A surface that mixes leucine, isoleucine and phenylalanine with asparagines, lysines and exposed backbone poses an awkward chemical problem: a binder has to cover the greasy parts without stripping water from polar groups and leaving them unpaired. The target here, a LytTR family transcriptional regulator from Winogradskyella sp. (possibly a single domain of it), offered such a surface.

Target sequence: MINNSLTNLESNLNPFNFLRTNRTFIVNKQAISKISTYKNPRLKLILNTKLAKDIIVSREKVNTFKNWLDK

Starting design, a 76-residue minibinder: MSRLARRVAIQETILERSGDPDTPEERRALRVNKRRLRRLRRALLRGDDSAAARRAARRAIRAAQRLMNKNGVVKQ

All the structures were generated by a model, and the effects on binding were predicted from those interfaces rather than measured. At the start, the binder's first helix lay against the target's Ile2, Leu9 and Asn12, while its short C-terminal strand ran beside the target's Phe25 and Ile26. Each mutant was made from the running best and compared with it.

The first mutant combined I10H and T13S in the first helix, where Ile10 had rested on the target's Asn12 and Thr13 on its Asn4 and Leu9. By the model, it was far less likely to bind. No reliable placement emerged. Both substitutions reduced aliphatic surface, a plausible cost, but their effects could not be separated.

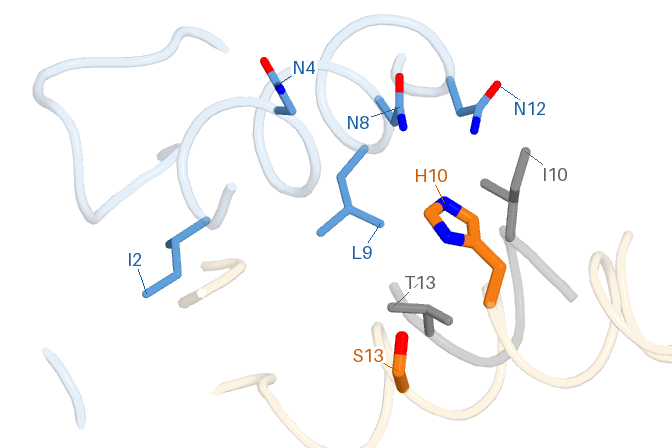
I10H and T13S near target Asn4, Leu9 and Asn12, with old side chains in gray, new ones in orange and target residues in blue. Each close-up shows one of several predicted models, with close polar atoms joined by dashes; the discussion ignores those that don't recur across predictions.

I10S alone replaced the isoleucine against the target's Asn12 with a small polar residue. The predicted likelihood of binding stayed about the same, and the starting design was retained. Ser10 still touched Asn12 and hydrogen-bonded to the target's Asn8, while binder Arg6 lost contact with target Ile2. The new bond may have offset the lost packing.

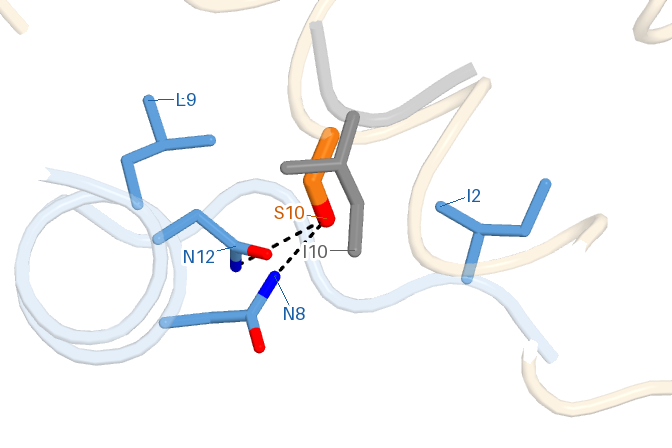
I10S beside target Asn8, Leu9 and Asn12.

Next came R17Y, D20T and V73A. The binder's Arg17 had hydrogen-bonded to the backbone of target Asn4 and leaned on Asn4 and Leu9. Loop residue Asp20 had grazed target Thr49 and Lys50, and strand residue Val73 had covered target Phe25 and Leu51. The model found this mutant much less likely to bind and could not place it with confidence. Losing the arginine's bond or the valine's bulk could have been responsible.

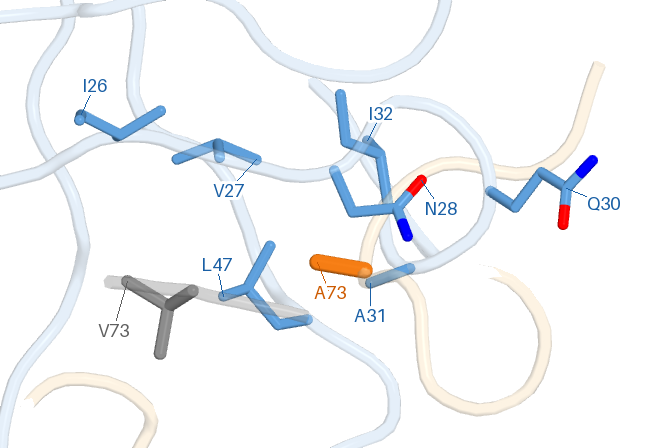
V73A laid onto the earlier design's pose, near target Val27, Ala31 and Leu47.

R6K, T13Y and G72K altered Arg6, which lay on target Ile2; Thr13, on target Asn4 and Leu9; and Gly72, a loop residue paired backbone to backbone with target Asn28. Binding became far less likely in the model, with no dependable complex to inspect. Tyrosine may have crowded the helix face, or lysine may have strained the loop.

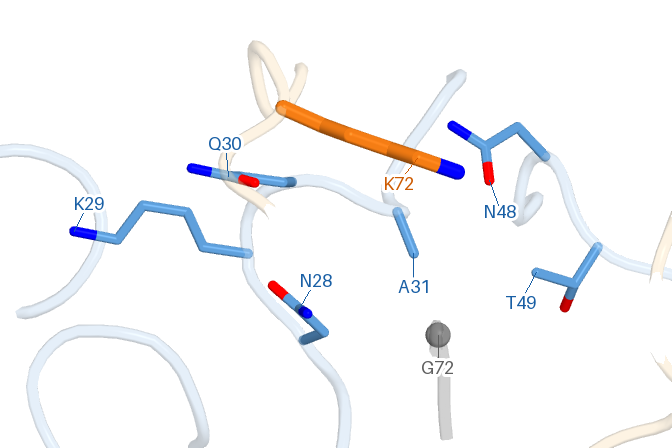
G72K overlaid on the earlier design's pose, with target Asn28, Gln30 and Ala31.

K75I changed a single strand residue, a lysine that had lain against the target's Phe25. This mutant was far more likely to bind, by the model, and became the running best. Ile75 nestled against target Leu13 and Phe18 and formed a backbone hydrogen bond with target Ile26, previously the partner of Val74. The backbone pairing with target Asn28 likewise passed from Gly72 to Val73, which left target Phe25 and Leu51, while Val74 took up Phe25.

The strand thus appeared to have slipped by one residue. Side chains alternate sides along a strand, so such a shift changes what each one faces. Isoleucine is hydrophobic and β-branched, and probably suited both the strand geometry and this nonpolar patch better than a flexible, charged lysine.

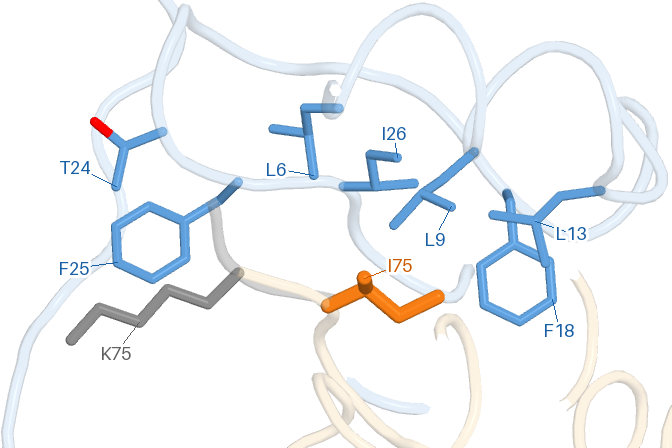
K75I among target Leu13, Phe18, Phe25 and Ile26.

With Ile75 carried forward, I10E, I14T and M68F were made together. Ile10 had touched target Asn12, and Ile14 had spanned target Leu9, Asn12 and Leu13. Met68, in the third helix, had met target Phe18 and bonded through its backbone to target Asn28. The model rated the mutant much less likely to bind and gave no trustworthy arrangement. Added polarity near the target's leucines was one possible cause, and a rigid ring replacing pliable methionine was another.

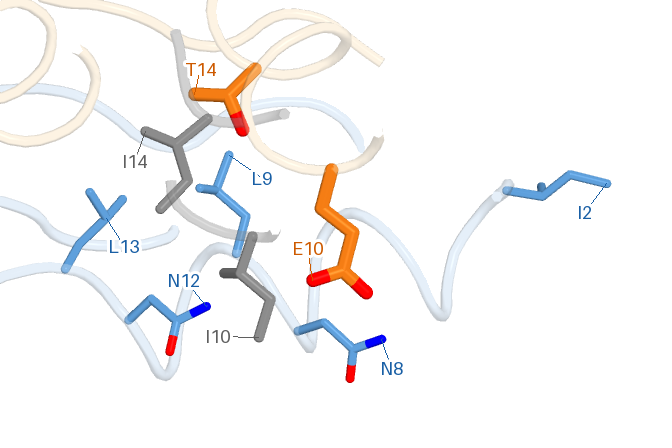
I14T and I10E facing target Leu9, Asn12 and Leu13.

Another mutant carried I10R, D22E and V74A. Ile10 had sat on target Asn12, loop residue Asp22 had skimmed target Asn48, Thr49 and Lys50, and Val74 had fitted among target Phe25, Val27, Leu47 and Ile55. The modelled chance of binding fell sharply. Arg10 gained a hydrogen bond to Asn12 and Glu22 remained peripheral, but Ala74 hardly reached the hydrophobic cluster. An underfilled pocket seemed the likeliest explanation.

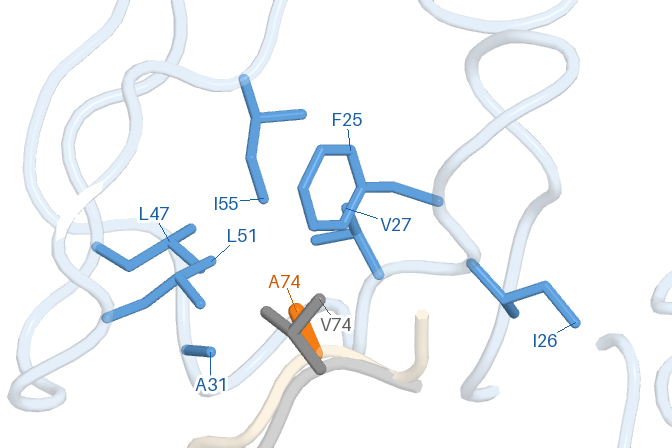
V74A with target Phe25, Val27, Leu47 and Ile55.

I10L, D22S and V74M revisited the same positions: the contact with target Asn12, the loop's edge and the valine in the cluster. This combination was also far less likely to bind, by the model. Leu10 kept its contact and Ser22 stayed marginal, but Met74 only brushed target Phe25 and Ile26. The first helix also lost some packing on target Ile2 and Leu9. With both alanine and methionine fitting poorly, valine's compact, branched shape probably mattered, though neither substitution was tested alone.

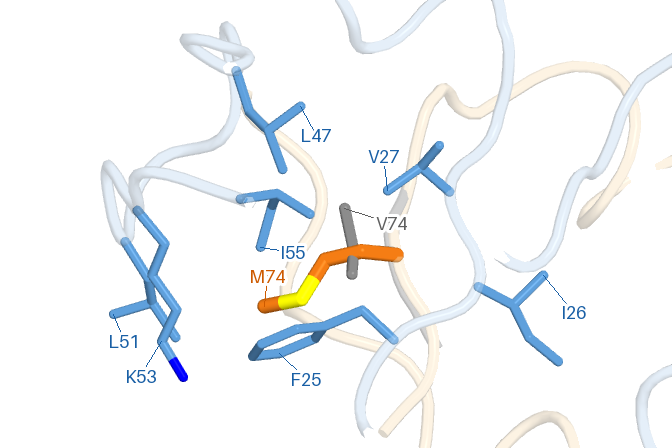
V74M with target Phe25, Ile26, Val27 and Leu47.

M1V, N69E and K70V affected the N-terminus and third helix. Met1 had contacted target Ile2. Asn69 had touched target Asn17 and bonded through its backbone to target Asn28 and Gln30, and Lys70 had just reached that same glutamine. The prediction made binding much less likely and left the placement uncertain. Adding an acid while removing a lysine changed the local charge, but the contacts identified no single cause.

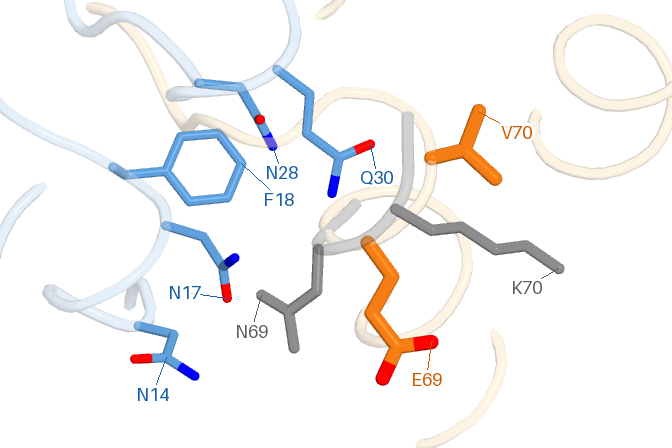
N69E and K70V laid onto the earlier design's pose, near target Asn17, Asn28 and Gln30.

N69D, V73D and V74E put acids in place of Asn69 beside target Asn17, Val73 paired with target Asn28, and Val74 in the hydrophobic cluster. According to the model, the result was far less likely to bind. It had no convincing docked arrangement. Burying a carboxylate among nonpolar side chains is costly and aspartate forms strands poorly, so either effect could have contributed.

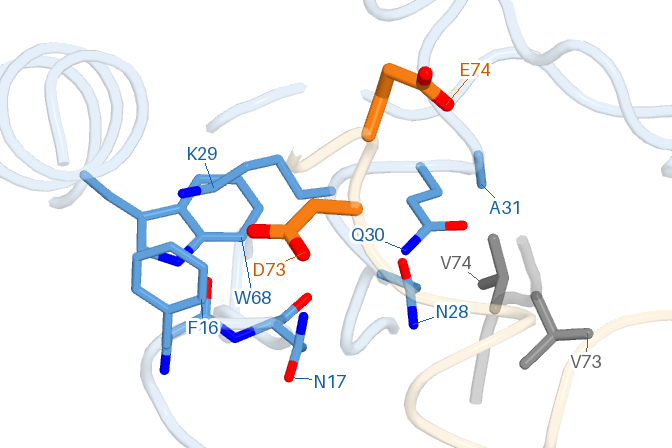
V74E and V73D overlaid on the earlier design's pose, with target Asn17, Asn28 and Gln30.

R6Y, R17N and G72Y followed. Arg6 had rested on target Ile2, and Arg17 had engaged the target's Asn4 backbone and Leu9. Gly72 now lay loosely near target Asn28, Gln30, Ala31, Asn48 and Thr49. The computed likelihood of binding dropped steeply, and no clear pose was found. Asparagine was probably too short to reproduce arginine's reach, although either tyrosine might also have interfered.

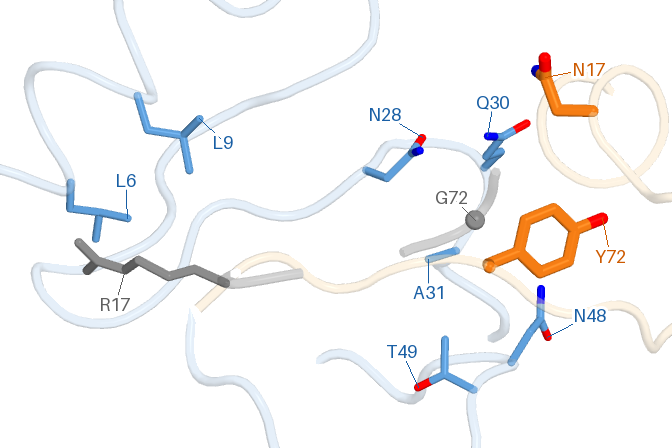
G72Y and R17N with target Leu9, Asn28, Gln30 and Ala31.

A9V, R17E and I75V changed Ala9 against target Ile2, Arg17 at target Asn4 and Leu9, and Ile75 on target Leu13 and Phe18. The model judged binding much less likely and did not settle on a complex. Glutamate cannot donate a side-chain hydrogen bond to a backbone carbonyl as arginine can, and the shorter valine may have covered less of the nonpolar patch.

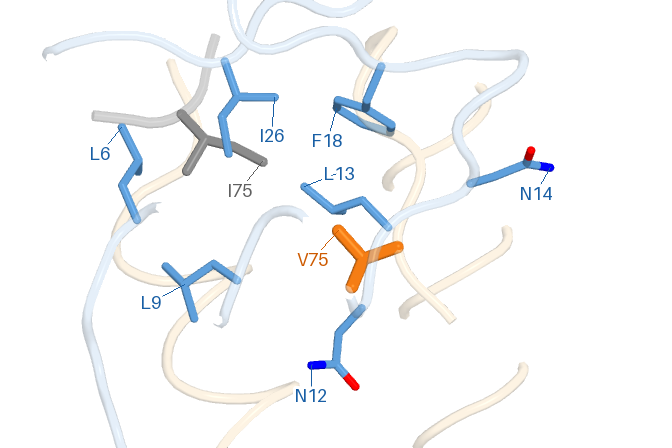
I75V laid onto the earlier design's pose, near target Leu13, Phe18 and Ile26.

R17F and I75K replaced the arginine bonded to target Asn4 and returned lysine to the position covering target Leu13 and Phe18. The pair left the binder far less likely to bind in the model, without a credible pose. Undoing K75I could have explained that by itself, so little could be inferred about Phe17.

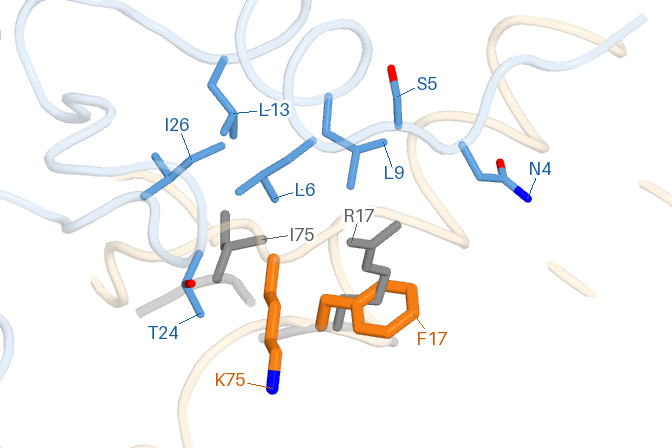
I75K and R17F overlaid on the earlier design's pose, with target Asn4, Leu9, Leu13 and Ile26.

I10F, D22Q and N71T involved Ile10 on target Asn12, Asp22 at the fringe of the target's Asn48 to Lys50 loop, and Asn71, whose backbone bonded to target Asn28. By the model, binding was much less likely, and the geometry was unresolved. A bulky ring on the helix or a branched residue in the loop before the strand might have disturbed the fit.

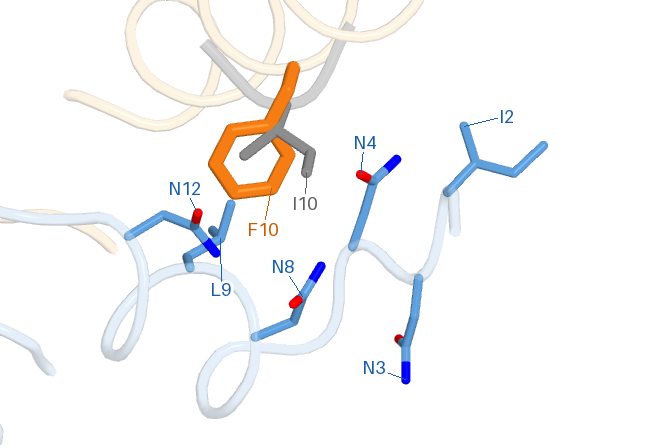
I10F near target Ile2, Asn8, Leu9 and Asn12.

Q11F, D20F and G72P were then combined. Gln11 in the first helix had made no lasting contact, Asp20 had grazed target Thr49, and Gly72 had hovered near target Gln30, Ala31 and their neighbors. The model found this mutant more likely to bind, and all three substitutions entered the running best.

Phe11 lay against target Asn12, Phe20 lightly touched target Leu51, and Pro72 settled on target Gln30, Ala31 and Thr49. Ile75 gained packing on target Ile26, and binder Arg27 no longer sat close to the like-charged target Lys50. The contacts of Ile14 with target Asn12 and of Asn69 with target Asn17 were lost. Proline may have filled space while stiffening the approach to the strand, but the gain belonged to the set.

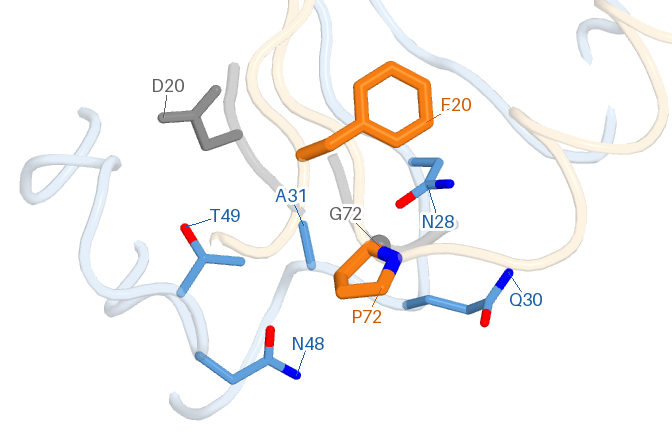
G72P and D20F with target Gln30, Ala31, Asn48 and Thr49.

On that background, G19F and L67F changed a loop glycine and a third-helix leucine, neither in steady contact with the target. Predicted binding became more likely, and both were kept. Phe19 reached target Leu51, while Phe67 still had no consistent partner on the target. Binder Phe20 gained a backbone pairing with target Lys50, Asp22 rested against that lysine, and Val73 added packing on target Asn28. The new ring at 19 plausibly drew the loop in, although an indirect contribution from Phe67 could not be excluded.

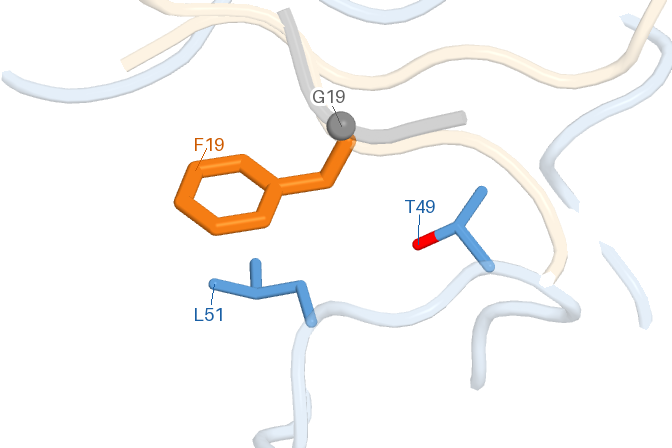
G19F beside target Thr49 and Leu51.

T13S, R17M and P21S altered Thr13 on target Leu9, Arg17 on the target's Leu9 and Asn4 backbone, and Pro21 at the edge of the target's Asn48 to Lys50 loop. This mutant was less likely to bind, by the model, and was not kept. Ser13 traded its Leu9 contact for a hydrogen bond to Asn4, while Met17 held Leu9 but lacked the backbone bond. Ser21 stayed peripheral, and Ala9 left target Ile2. The serine's bond apparently did not repay these losses.

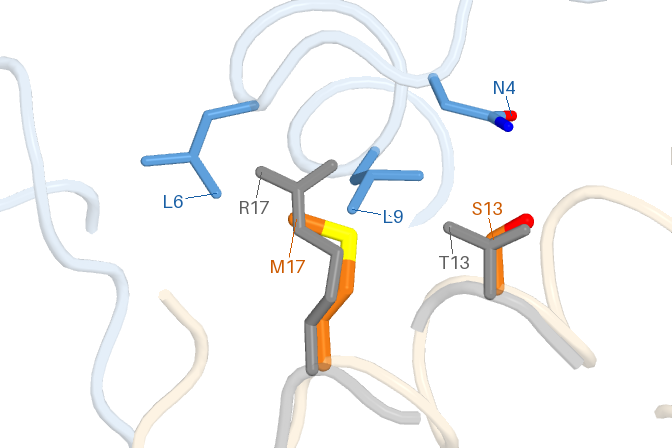
R17M and T13S near target Asn4, Leu6 and Leu9.

The best design overall carried Q11F, G19F, D20F, L67F, G72P and K75I. The model placed it confidently and rated it far more likely to bind than the starting design.

Its sequence: MSRLARRVAIFETILERSFFPDTPEERRALRVNKRRLRRLRRALLRGDDSAAARRAARRAIRAAQRFMNKNPVVIQ

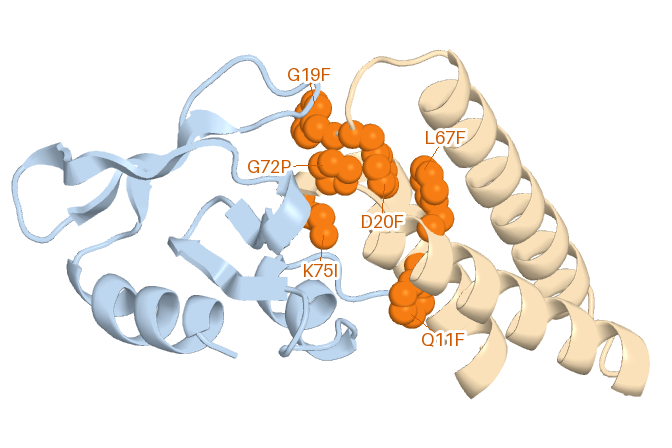
The whole final complex, with the target in pale blue, the binder in pale orange and side chains that differ from the start as orange spheres.

Above all, the predictions favored a binder strand paired with the backbone of target Ile26 and Asn28 and carrying β-branched hydrophobic residues at positions 73 to 75. Ile75, on target Phe18 and Ile26, was the only gain traced to a single substitution, and valine appeared to be the fitting size at 74, among target Phe25, Val27 and Leu47. As parts of combinations, they also favored Pro72 against target Gln30 and Ala31, Phe11 on target Asn12, and phenylalanines at 19 and 20 beside target Lys50 and Leu51.

Along the first helix, the favored design kept Thr13 and Ile14 on target Leu9, with Arg17 as a long hydrogen-bond donor to the target's Asn4 backbone, while position 10 tolerated serine in the starting design. The predictions argued against charges at 73 to 75, a smaller or longer side chain at 74, and replacing Arg17, though most of those warnings came from mutants with several substitutions.